Engineer: The target is a ClpX-type ZB domain-containing protein, possibly just one domain of it, and the binder is an antibody Fv.

Target sequence: MIKLIKNSELKKTITYQFYGIRCNCCNSTNNVNVLEIRAENSSGGTIIDICDKCLIELKEQIEKLGGDE

Starting design: VH: DVQLKQSGSSLVQPSQSLSVTCTVSGFSLTDYFVHWVRQSPGKGLEWLGVIFTNGGTLYNAAFISRLSITKDNSKSQVFFKMNSLQARDTAIYYCARNIGADRLLITMAYWGQGTSVTVSS VL: DIQVTQTPSSLSASLGGKVTITCKTSQDIEKELAWYQHKPGKGPRLLIHYASFLQPGIPSRFSGSGSGRDYSFSISNLEPEDIATYYCLQEYDEYTFGGGTKLEIK

Here is the predicted structure of the unmutated complex.
Amino acid sequence: MIKLIKNSELKKTITYQFYGIRCNCCNSTNNVNVLEIRAENSSGGTIIDICDKCLIELKEQIEKLGGDE
Amino acid sequence: DVQLKQSGSSLVQPSQSLSVTCTVSGFSLTDYFVHWVRQSPGKGLEWLGVIFTNGGTLYNAAFISRLSITKDNSKSQVFFKMNSLQARDTAIYYCARNIGADRLLITMAYWGQGTSVTVSS
Amino acid sequence: DIQVTQTPSSLSASLGGKVTITCKTSQDIEKELAWYQHKPGKGPRLLIHYASFLQPGIPSRFSGSGSGRDYSFSISNLEPEDIATYYCLQEYDEYTFGGGTKLEIK
Repeated sequence: MIKLIKNSELKKTITYQFYGIRCNCCNSTNNVNVLEIRAENSSGGTIIDICDKCLIELKEQIEKLGGDE
Repeated sequence: DVQLKQSGSSLVQPSQSLSVTCTVSGFSLTDYFVHWVRQSPGKGLEWLGVIFTNGGTLYNAAFISRLSITKDNSKSQVFFKMNSLQARDTAIYYCARNIGADRLLITMAYWGQGTSVTVSS
Repeated sequence: DIQVTQTPSSLSASLGGKVTITCKTSQDIEKELAWYQHKPGKGPRLLIHYASFLQPGIPSRFSGSGSGRDYSFSISNLEPEDIATYYCLQEYDEYTFGGGTKLEIK
């Protein structure tokens, strides 16, 4: 399961209490979103803080791999 | 080998403070967070609070005014302090670690042996 | 504040039988619910987390299901060792235990 949560939609739950604060890539505190990657065969996974600007870079890298557009 | 070893049982007088130390081994407090839970004869299990890997805390709202959880990562110790104890605070107090280093594995899975606390009048 | 209503408060069942315990929450908790077994003189034992994931070493006769605000826990092929009090725990916002279900086997 992959979930992208905008900072404005991020709930203050136990899971997300200390996320959406500082971008893991550029250390920006502006518009920091949460990318959650949860393992299919367990409840574990990875959570990444990523700002809007770094999300655009991720989209560009994905497009380079798949040749989309 | 995951272990959580708690300081011993105590008899506390009303209005005094409780301090319990949870000493952990087999894992690092920089990778796992530790909860505190109590079991009282009349109420069953009650969650009291948690200290996260970065030292941030979250407390049960009913206890927030008299509860403090801190830790020393280098000593592998978590410190629980509760003030202003009354007879209803008589319980067995537990520390507990979450399942795994993966931050989505939040559930309490590994428990200390318990610290019996009696509040006498 | 998320309220958890666990039913029933007690159960009596026969060996080899099946029991089901339910927990209802005051809001959607997105499967952030666990089930514990608690025996006198011992600390709680985690059975199931994230509504349905069985912990390593727990027999498959224990099961959990549910989503949203409605969660169920079942034990099939009841054994004498299953005599205990069972608790659900919501983990979505703070941690709230259900009131518990005392299981007796006759």

Which site are we looking at?

Analyst: It takes in target strand residues M1, K3, E36 to R38 and G45 to I47, the A39 to G44 loop, and a helix-and-loop stretch between K11 and Y19. Numbering is sequential along each chain, including VH and VL. Every structure and every effect on binding here is computed, and none is measured.

Engineer: The first trial is VL D93R, in CDR-L3. What does it do?

Analyst: The starting design has no reliable placement on the target, so D93 has no assignable partners. Reversing its charge is predicted to be damaging. The placement stays uncertain, leaving no contacts to explain why.

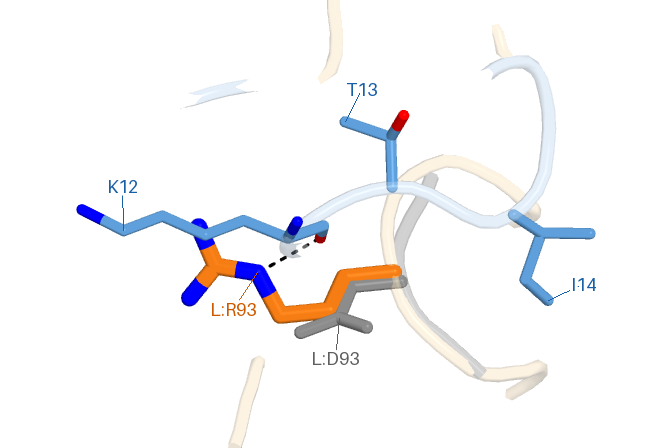
VL D93R near target K12, T13 and I14, with the old binder laid onto the new pose, the old side chain gray, the new one orange and target residues blue. These views use one predicted model apiece and draw its polar contacts as dashes; some don't hold up in repeat predictions, and the text doesn't count them.

Engineer: What about VL E91Y/Y95D, in the same loop?

Analyst: Neither original residue has known contacts. The pair, which in effect moves an acid and an aromatic ring to each other's places, is predicted to be tolerated. The complex remains unsettled, and the start stays the running best.

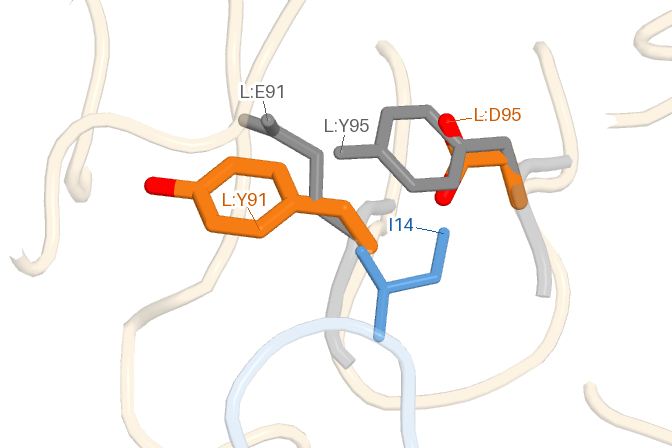
VL E91Y/Y95D near target I14, with the old binder laid onto the new pose.

Engineer: And VH G56D/L104F, in CDR-H2 and CDR-H3?

Analyst: Again, the old contacts are unknown. Predicted binding is about unchanged. D56 grazes target F18, while F104 lies against T15, E36, R38 and G44 to I47. That broad contact brings no clear gain, and the pair is dropped.

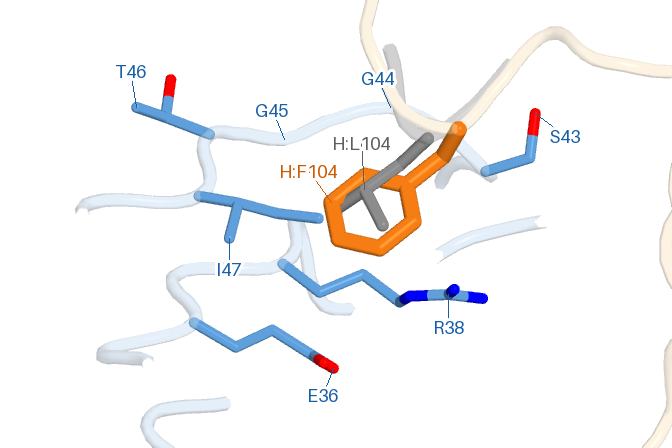
VH L104F with target E36, R38 and S43 to I47.

Engineer: Suppose that leucine shrinks instead, with VH L104V?

Analyst: L104 still has no defined partners, and the predicted effect is neutral. The valine version has no dependable pose either, so it says little about the side chain size that fits here.

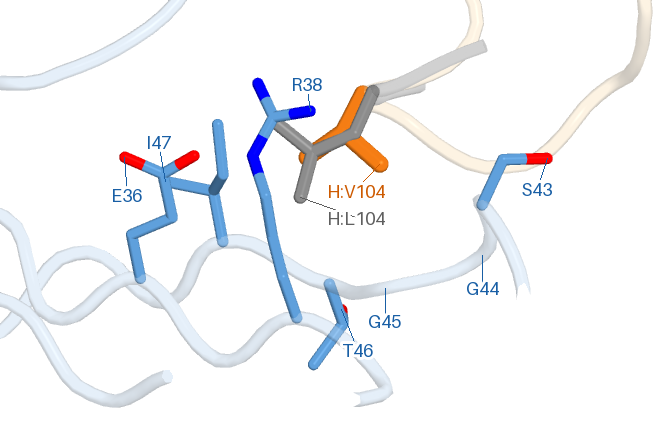
VH L104V with target E36, R38 and S43 to I47.

Engineer: How does VH N54K, in CDR-H2, fare?

Analyst: N54 cannot be placed against the target in the starting design. Lysine is predicted to be tolerated, without a gain. It makes no consistent target contact, which may be why the added charge matters little.

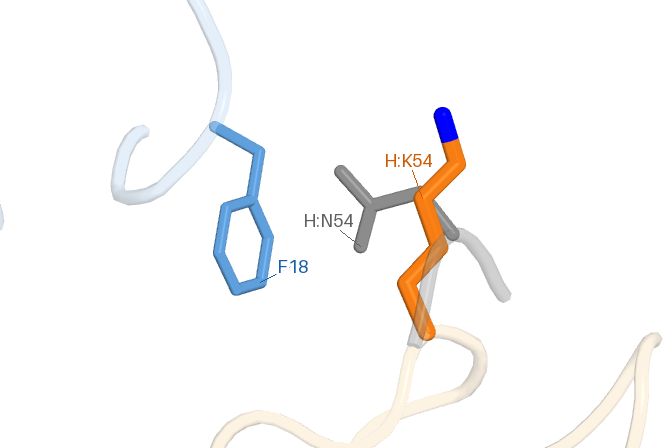
VH N54K near target F18.

Engineer: Next is VH D102A, in CDR-H3.

Analyst: The aspartate's partners are likewise undefined. This variant is a poorer predicted binder, and its pose is unresolved. Alanine removes a charge and a hydrogen bond acceptor, but no contact shows whether either matters.

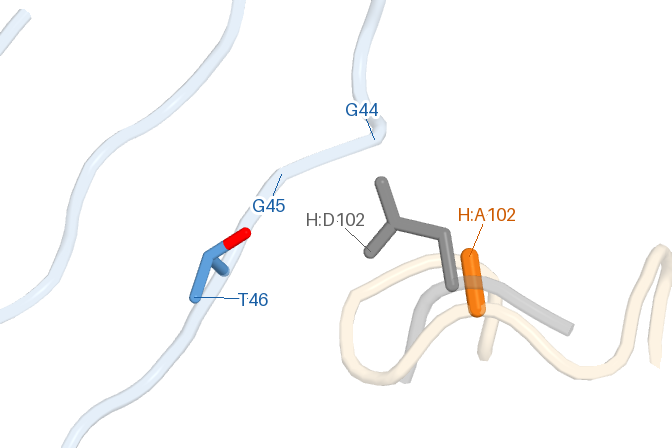
VH D102A near target G44, G45 and T46.

Engineer: And its neighbor, with VH R103V?

Analyst: R103 has no established contacts. The edit is predicted to be advantageous and gives the new running best. The Fv now has a defined pose, with V103 against target Y19 and I47. That aromatic and aliphatic patch probably suits a compact hydrophobic side chain better than a long, charged one.

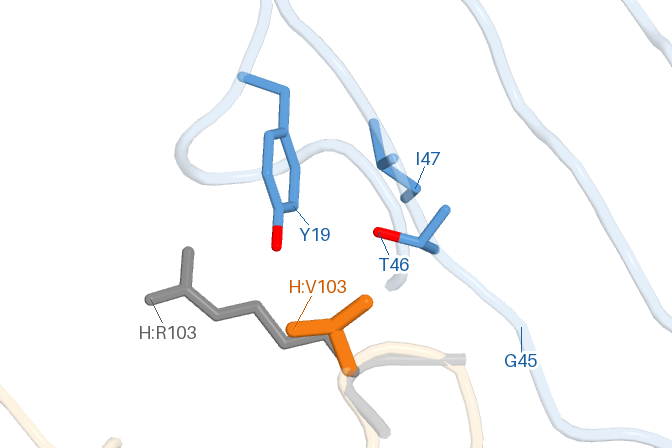
VH R103V with target Y19, G45, T46 and I47.

Engineer: With V103 carried forward, what does VH G56N do?

Analyst: G56 has no persistent contact with the target. The variant is predicted to bind about as well as the running best. N56 only brushes target F18, apparently too lightly to matter, and is not kept.

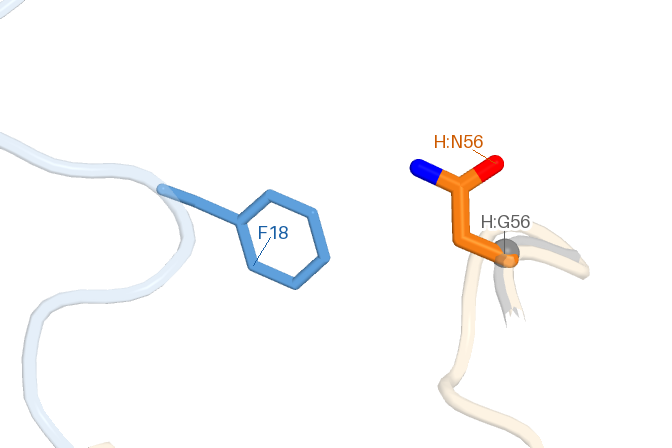
VH G56N near target F18.

Engineer: What about VL E94P, in CDR-L3?

Analyst: E94 just reaches target I14. Proline is predicted to be tolerated. Its nonpolar ring rests more fully on I14, yet with no clear benefit, so the glutamate stays.

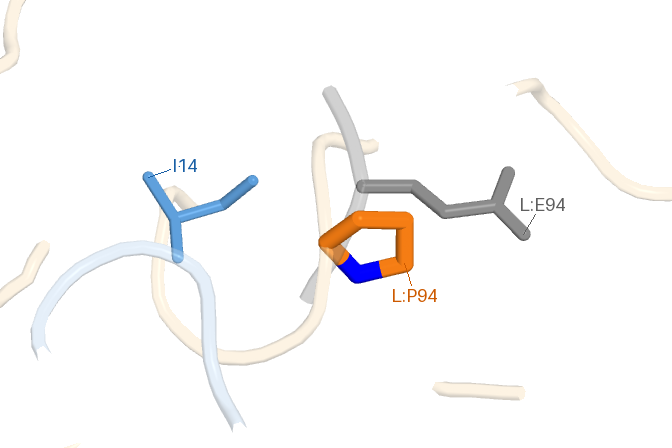
VL E94P with target I14.

Engineer: Now take VH L104I with VL F53L, in CDR-L2.

Analyst: VH L104 nestles against target R38, G44, G45 and I47, and VL F53 covers N41, S42 and S43. The predicted effect is negative, and the pose becomes unreliable. Isoleucine branches closer to the backbone and leucine lacks the flat ring, so either could spoil a close fit. This trial cannot separate them.

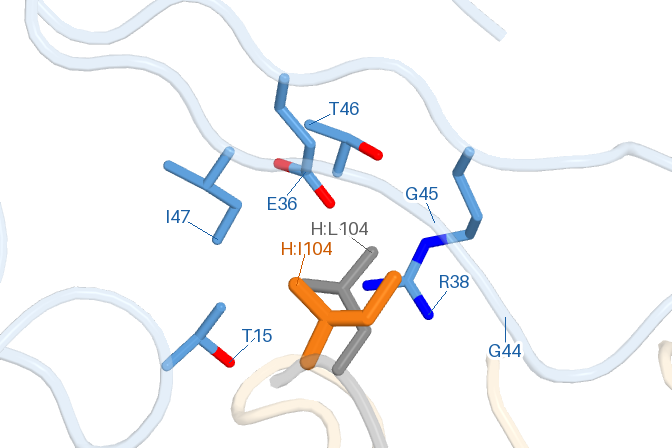
VH L104I with target T15, E36, R38 and G44 to I47.

Engineer: How about VH I106D with VL Y92F?

Analyst: VH I106, in CDR-H3, leans on target I14. VL Y92, in CDR-L3, lies against T13 and shares a backbone-to-backbone hydrogen bond with I14. The variant is predicted to bind far more weakly, and no clear pose survives. Phenylalanine keeps the ring and backbone, so a charge beside hydrophobic I14 is the likelier cause, though the lost hydroxyl cannot be excluded.

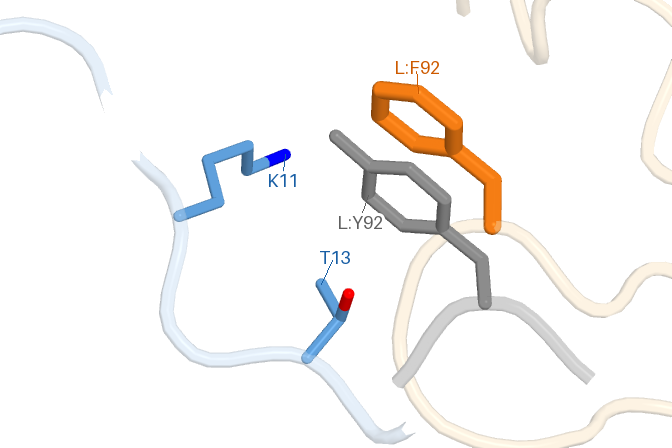
VL Y92F with target K11 and T13.

Engineer: What happens with VH F52W/L58N/L105H?

Analyst: In CDR-H2, F52 meets target F18 and L58 skims I14. In CDR-H3, L105 sits against S43 and G44. The combination is a better predicted binder and becomes the running best.

The larger W52 ring spans target I14, Q17 and F18, and N58 lightly contacts I14 and Q17. H105 stays against G44 and hydrogen bonds to the backbone of S42 and G44. Meanwhile VH N54 loses its contact with F18, and target R38 loses its salt bridge to VL E32 and its hydrogen bond to VL Y50. Wider aromatic coverage or the new polar bonds may outweigh those losses, but no single edit can take the credit.

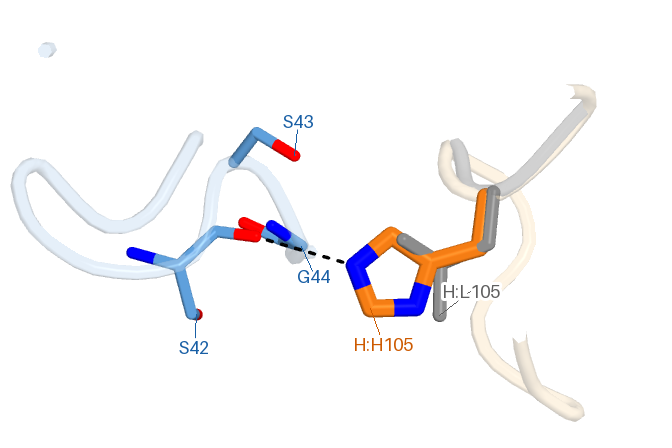
VH L105H with target S42, S43 and G44.

Engineer: On that design, what does VH I99P do in CDR-H3?

Analyst: I99 makes no regular contact with the target. The predicted effect is positive, so proline joins the running best. P99 has no regular contact either, although VH N58 gains a hydrogen bond to target Q17. Proline restricts the backbone and may hold the loop in a useful shape, but the contacts do not establish that.

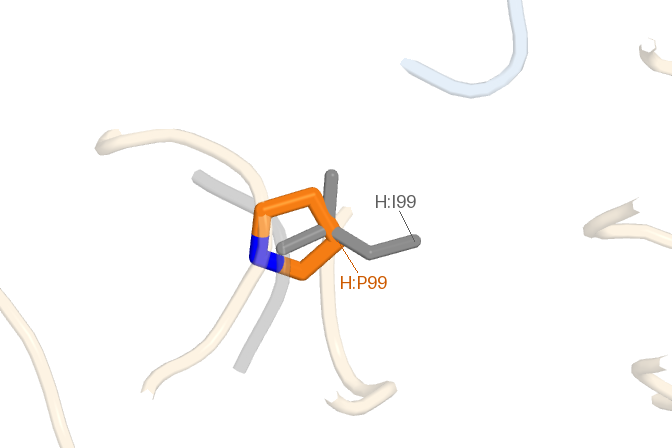
VH I99P, with no target residue close enough to be drawn.

Engineer: And VH D102F with VL E94D?

Analyst: VH D102 lies along target G44 and G45 and hydrogen bonds to the G45 backbone, while VL E94 has only a glancing contact with I14. The pair is predicted to be severely damaging, and the pose is no longer trustworthy. Phenylalanine cannot supply that side chain bond, and neither can alanine, which also fares worse. With proline tolerated at VL 94, suspicion falls on D102F, though it is not tested alone.

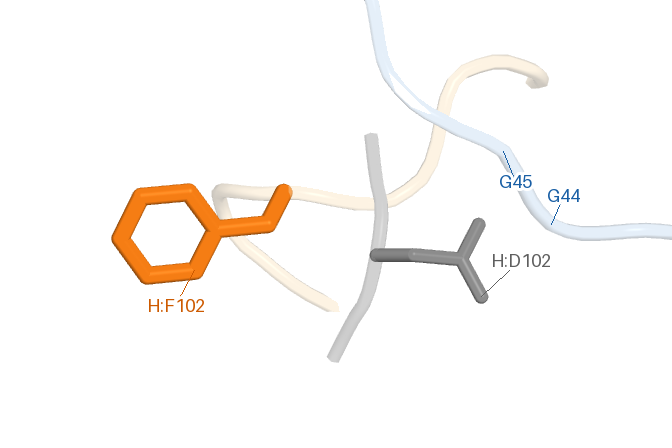
VH D102F with target G44 and G45.

Engineer: What about VH G56N/H105L, which revisits asparagine and restores the leucine?

Analyst: G56 still has no lasting contact. H105 rests on target S43 and G44, hydrogen bonding to S43 and the G44 backbone. This design is predicted to bind more tightly and is the new running best.

N56 now sits against target F18, and L105 covers S43 and G44 without the histidine's bonds. VL Y50 gains a hydrogen bond to target K3, while VL E30 loses its salt bridge to K3 and VH W52 leaves Q17. Histidine's bonds therefore look dispensable. G56N alone is neutral in the earlier setting, but its surroundings have changed, so either edit could be responsible.

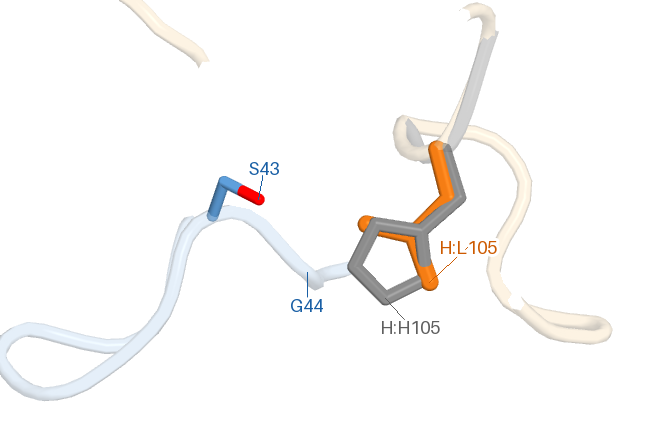
VH H105L with target S43 and G44.

Engineer: What does VL F53L do on its own?

Analyst: F53 now spreads over target M1 and E40 to S43. With leucine, the design is a far poorer predicted binder. L53 reaches only S42, VL H49 loses its packing and hydrogen bond with S43, and VL Y50 loses its bond to K3.

Contacts gained between VH W52 and Q17, VL Y50 and M1, and VL E32 and R38, the last a salt bridge, do not compensate. The broad ring probably seats this target loop against VL, which may also account for the earlier loss alongside VH L104I.

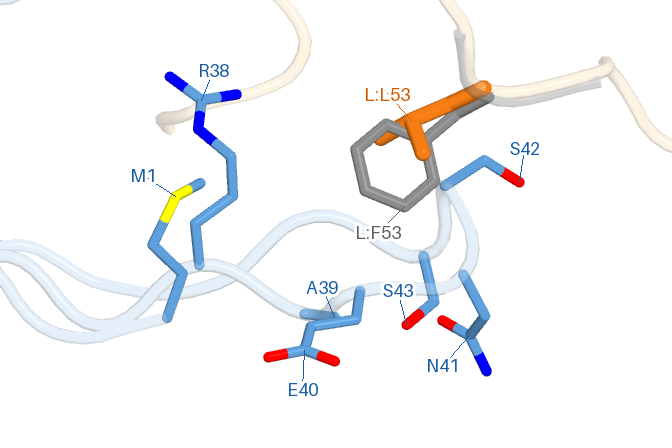
VL F53L with target M1 and R38 to S43.

Engineer: And VL E94L?

Analyst: E94 remains at the fringe of target I14. Leucine is predicted to be tolerated, and the running best stands. L94 also just grazes I14, and the bond from VL Y50 to K3 disappears. As with proline, a nonpolar side chain seems to add little at this edge.

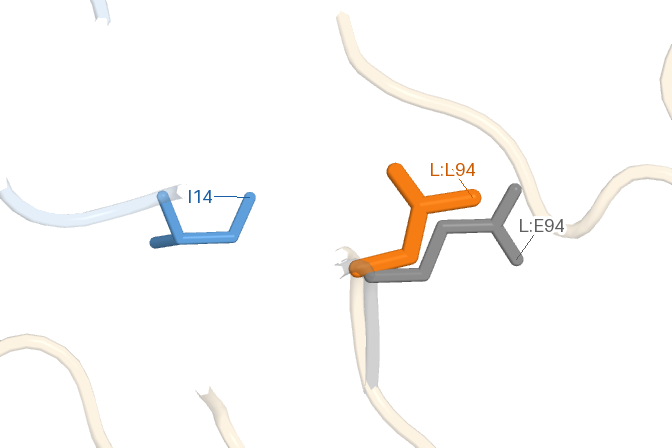
VL E94L near target I14.

Engineer: Which design is best overall?

Analyst: The one carrying VH F52W/G56N/L58N/I99P/R103V, with VH 105 back to leucine and VL unchanged. It is predicted to bind far more tightly than the start, and its modelled interface is confident.

Final design: VH: DVQLKQSGSSLVQPSQSLSVTCTVSGFSLTDYFVHWVRQSPGKGLEWLGVIWTNGNTNYNAAFISRLSITKDNSKSQVFFKMNSLQARDTAIYYCARNPGADVLLITMAYWGQGTSVTVSS VL: DIQVTQTPSSLSASLGGKVTITCKTSQDIEKELAWYQHKPGKGPRLLIHYASFLQPGIPSRFSGSGSGRDYSFSISNLEPEDIATYYCLQEYDEYTFGGGTKLEIK

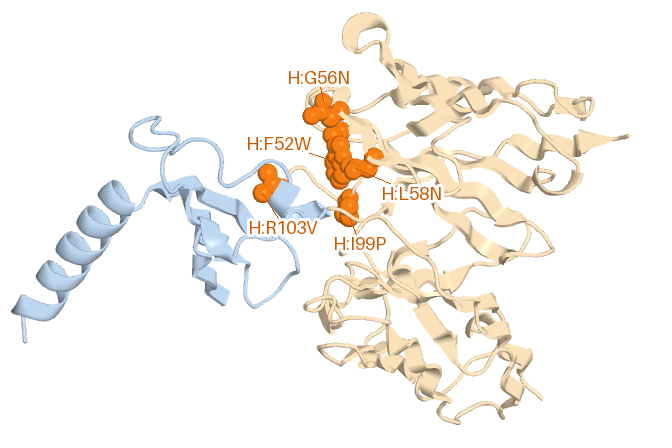
The whole final complex, with the target pale blue, the binder pale orange and side chains that differ from the start as orange spheres.

Engineer: So what does this target want from a binder?

Analyst: The predictions favor a largely hydrophobic CDR-H3 with a polar anchor. VH 103 suits a compact nonpolar residue against target Y19 and I47, and VH D102 bonds to the exposed G45 backbone. Leucines at VH 104 and 105 cover the surface around R38 and S43 to G45, while proline at VH 99 appears to help indirectly.

They also favor an aromatic ring at VL 53 over target M1 and the E40 to S43 loop, with VL H49 and Y50 bonding to S43 and K3. Target I14 is enclosed by VH W52 and I106 and by VL Y92 and Y95, and VL E32 bonds to T15. VH W52 and N56 meet F18 and N58 bonds to Q17, though these edits only bring gains in combinations.

The clearest things to avoid are arginine at VH 103, leucine at VL 53 and loss of the aspartate at VH 102. Arginine at VL 93 is disfavored in the starting design, and a charge at VH 106 is suspect. Nonpolar replacements at VL 94 offer little predicted gain.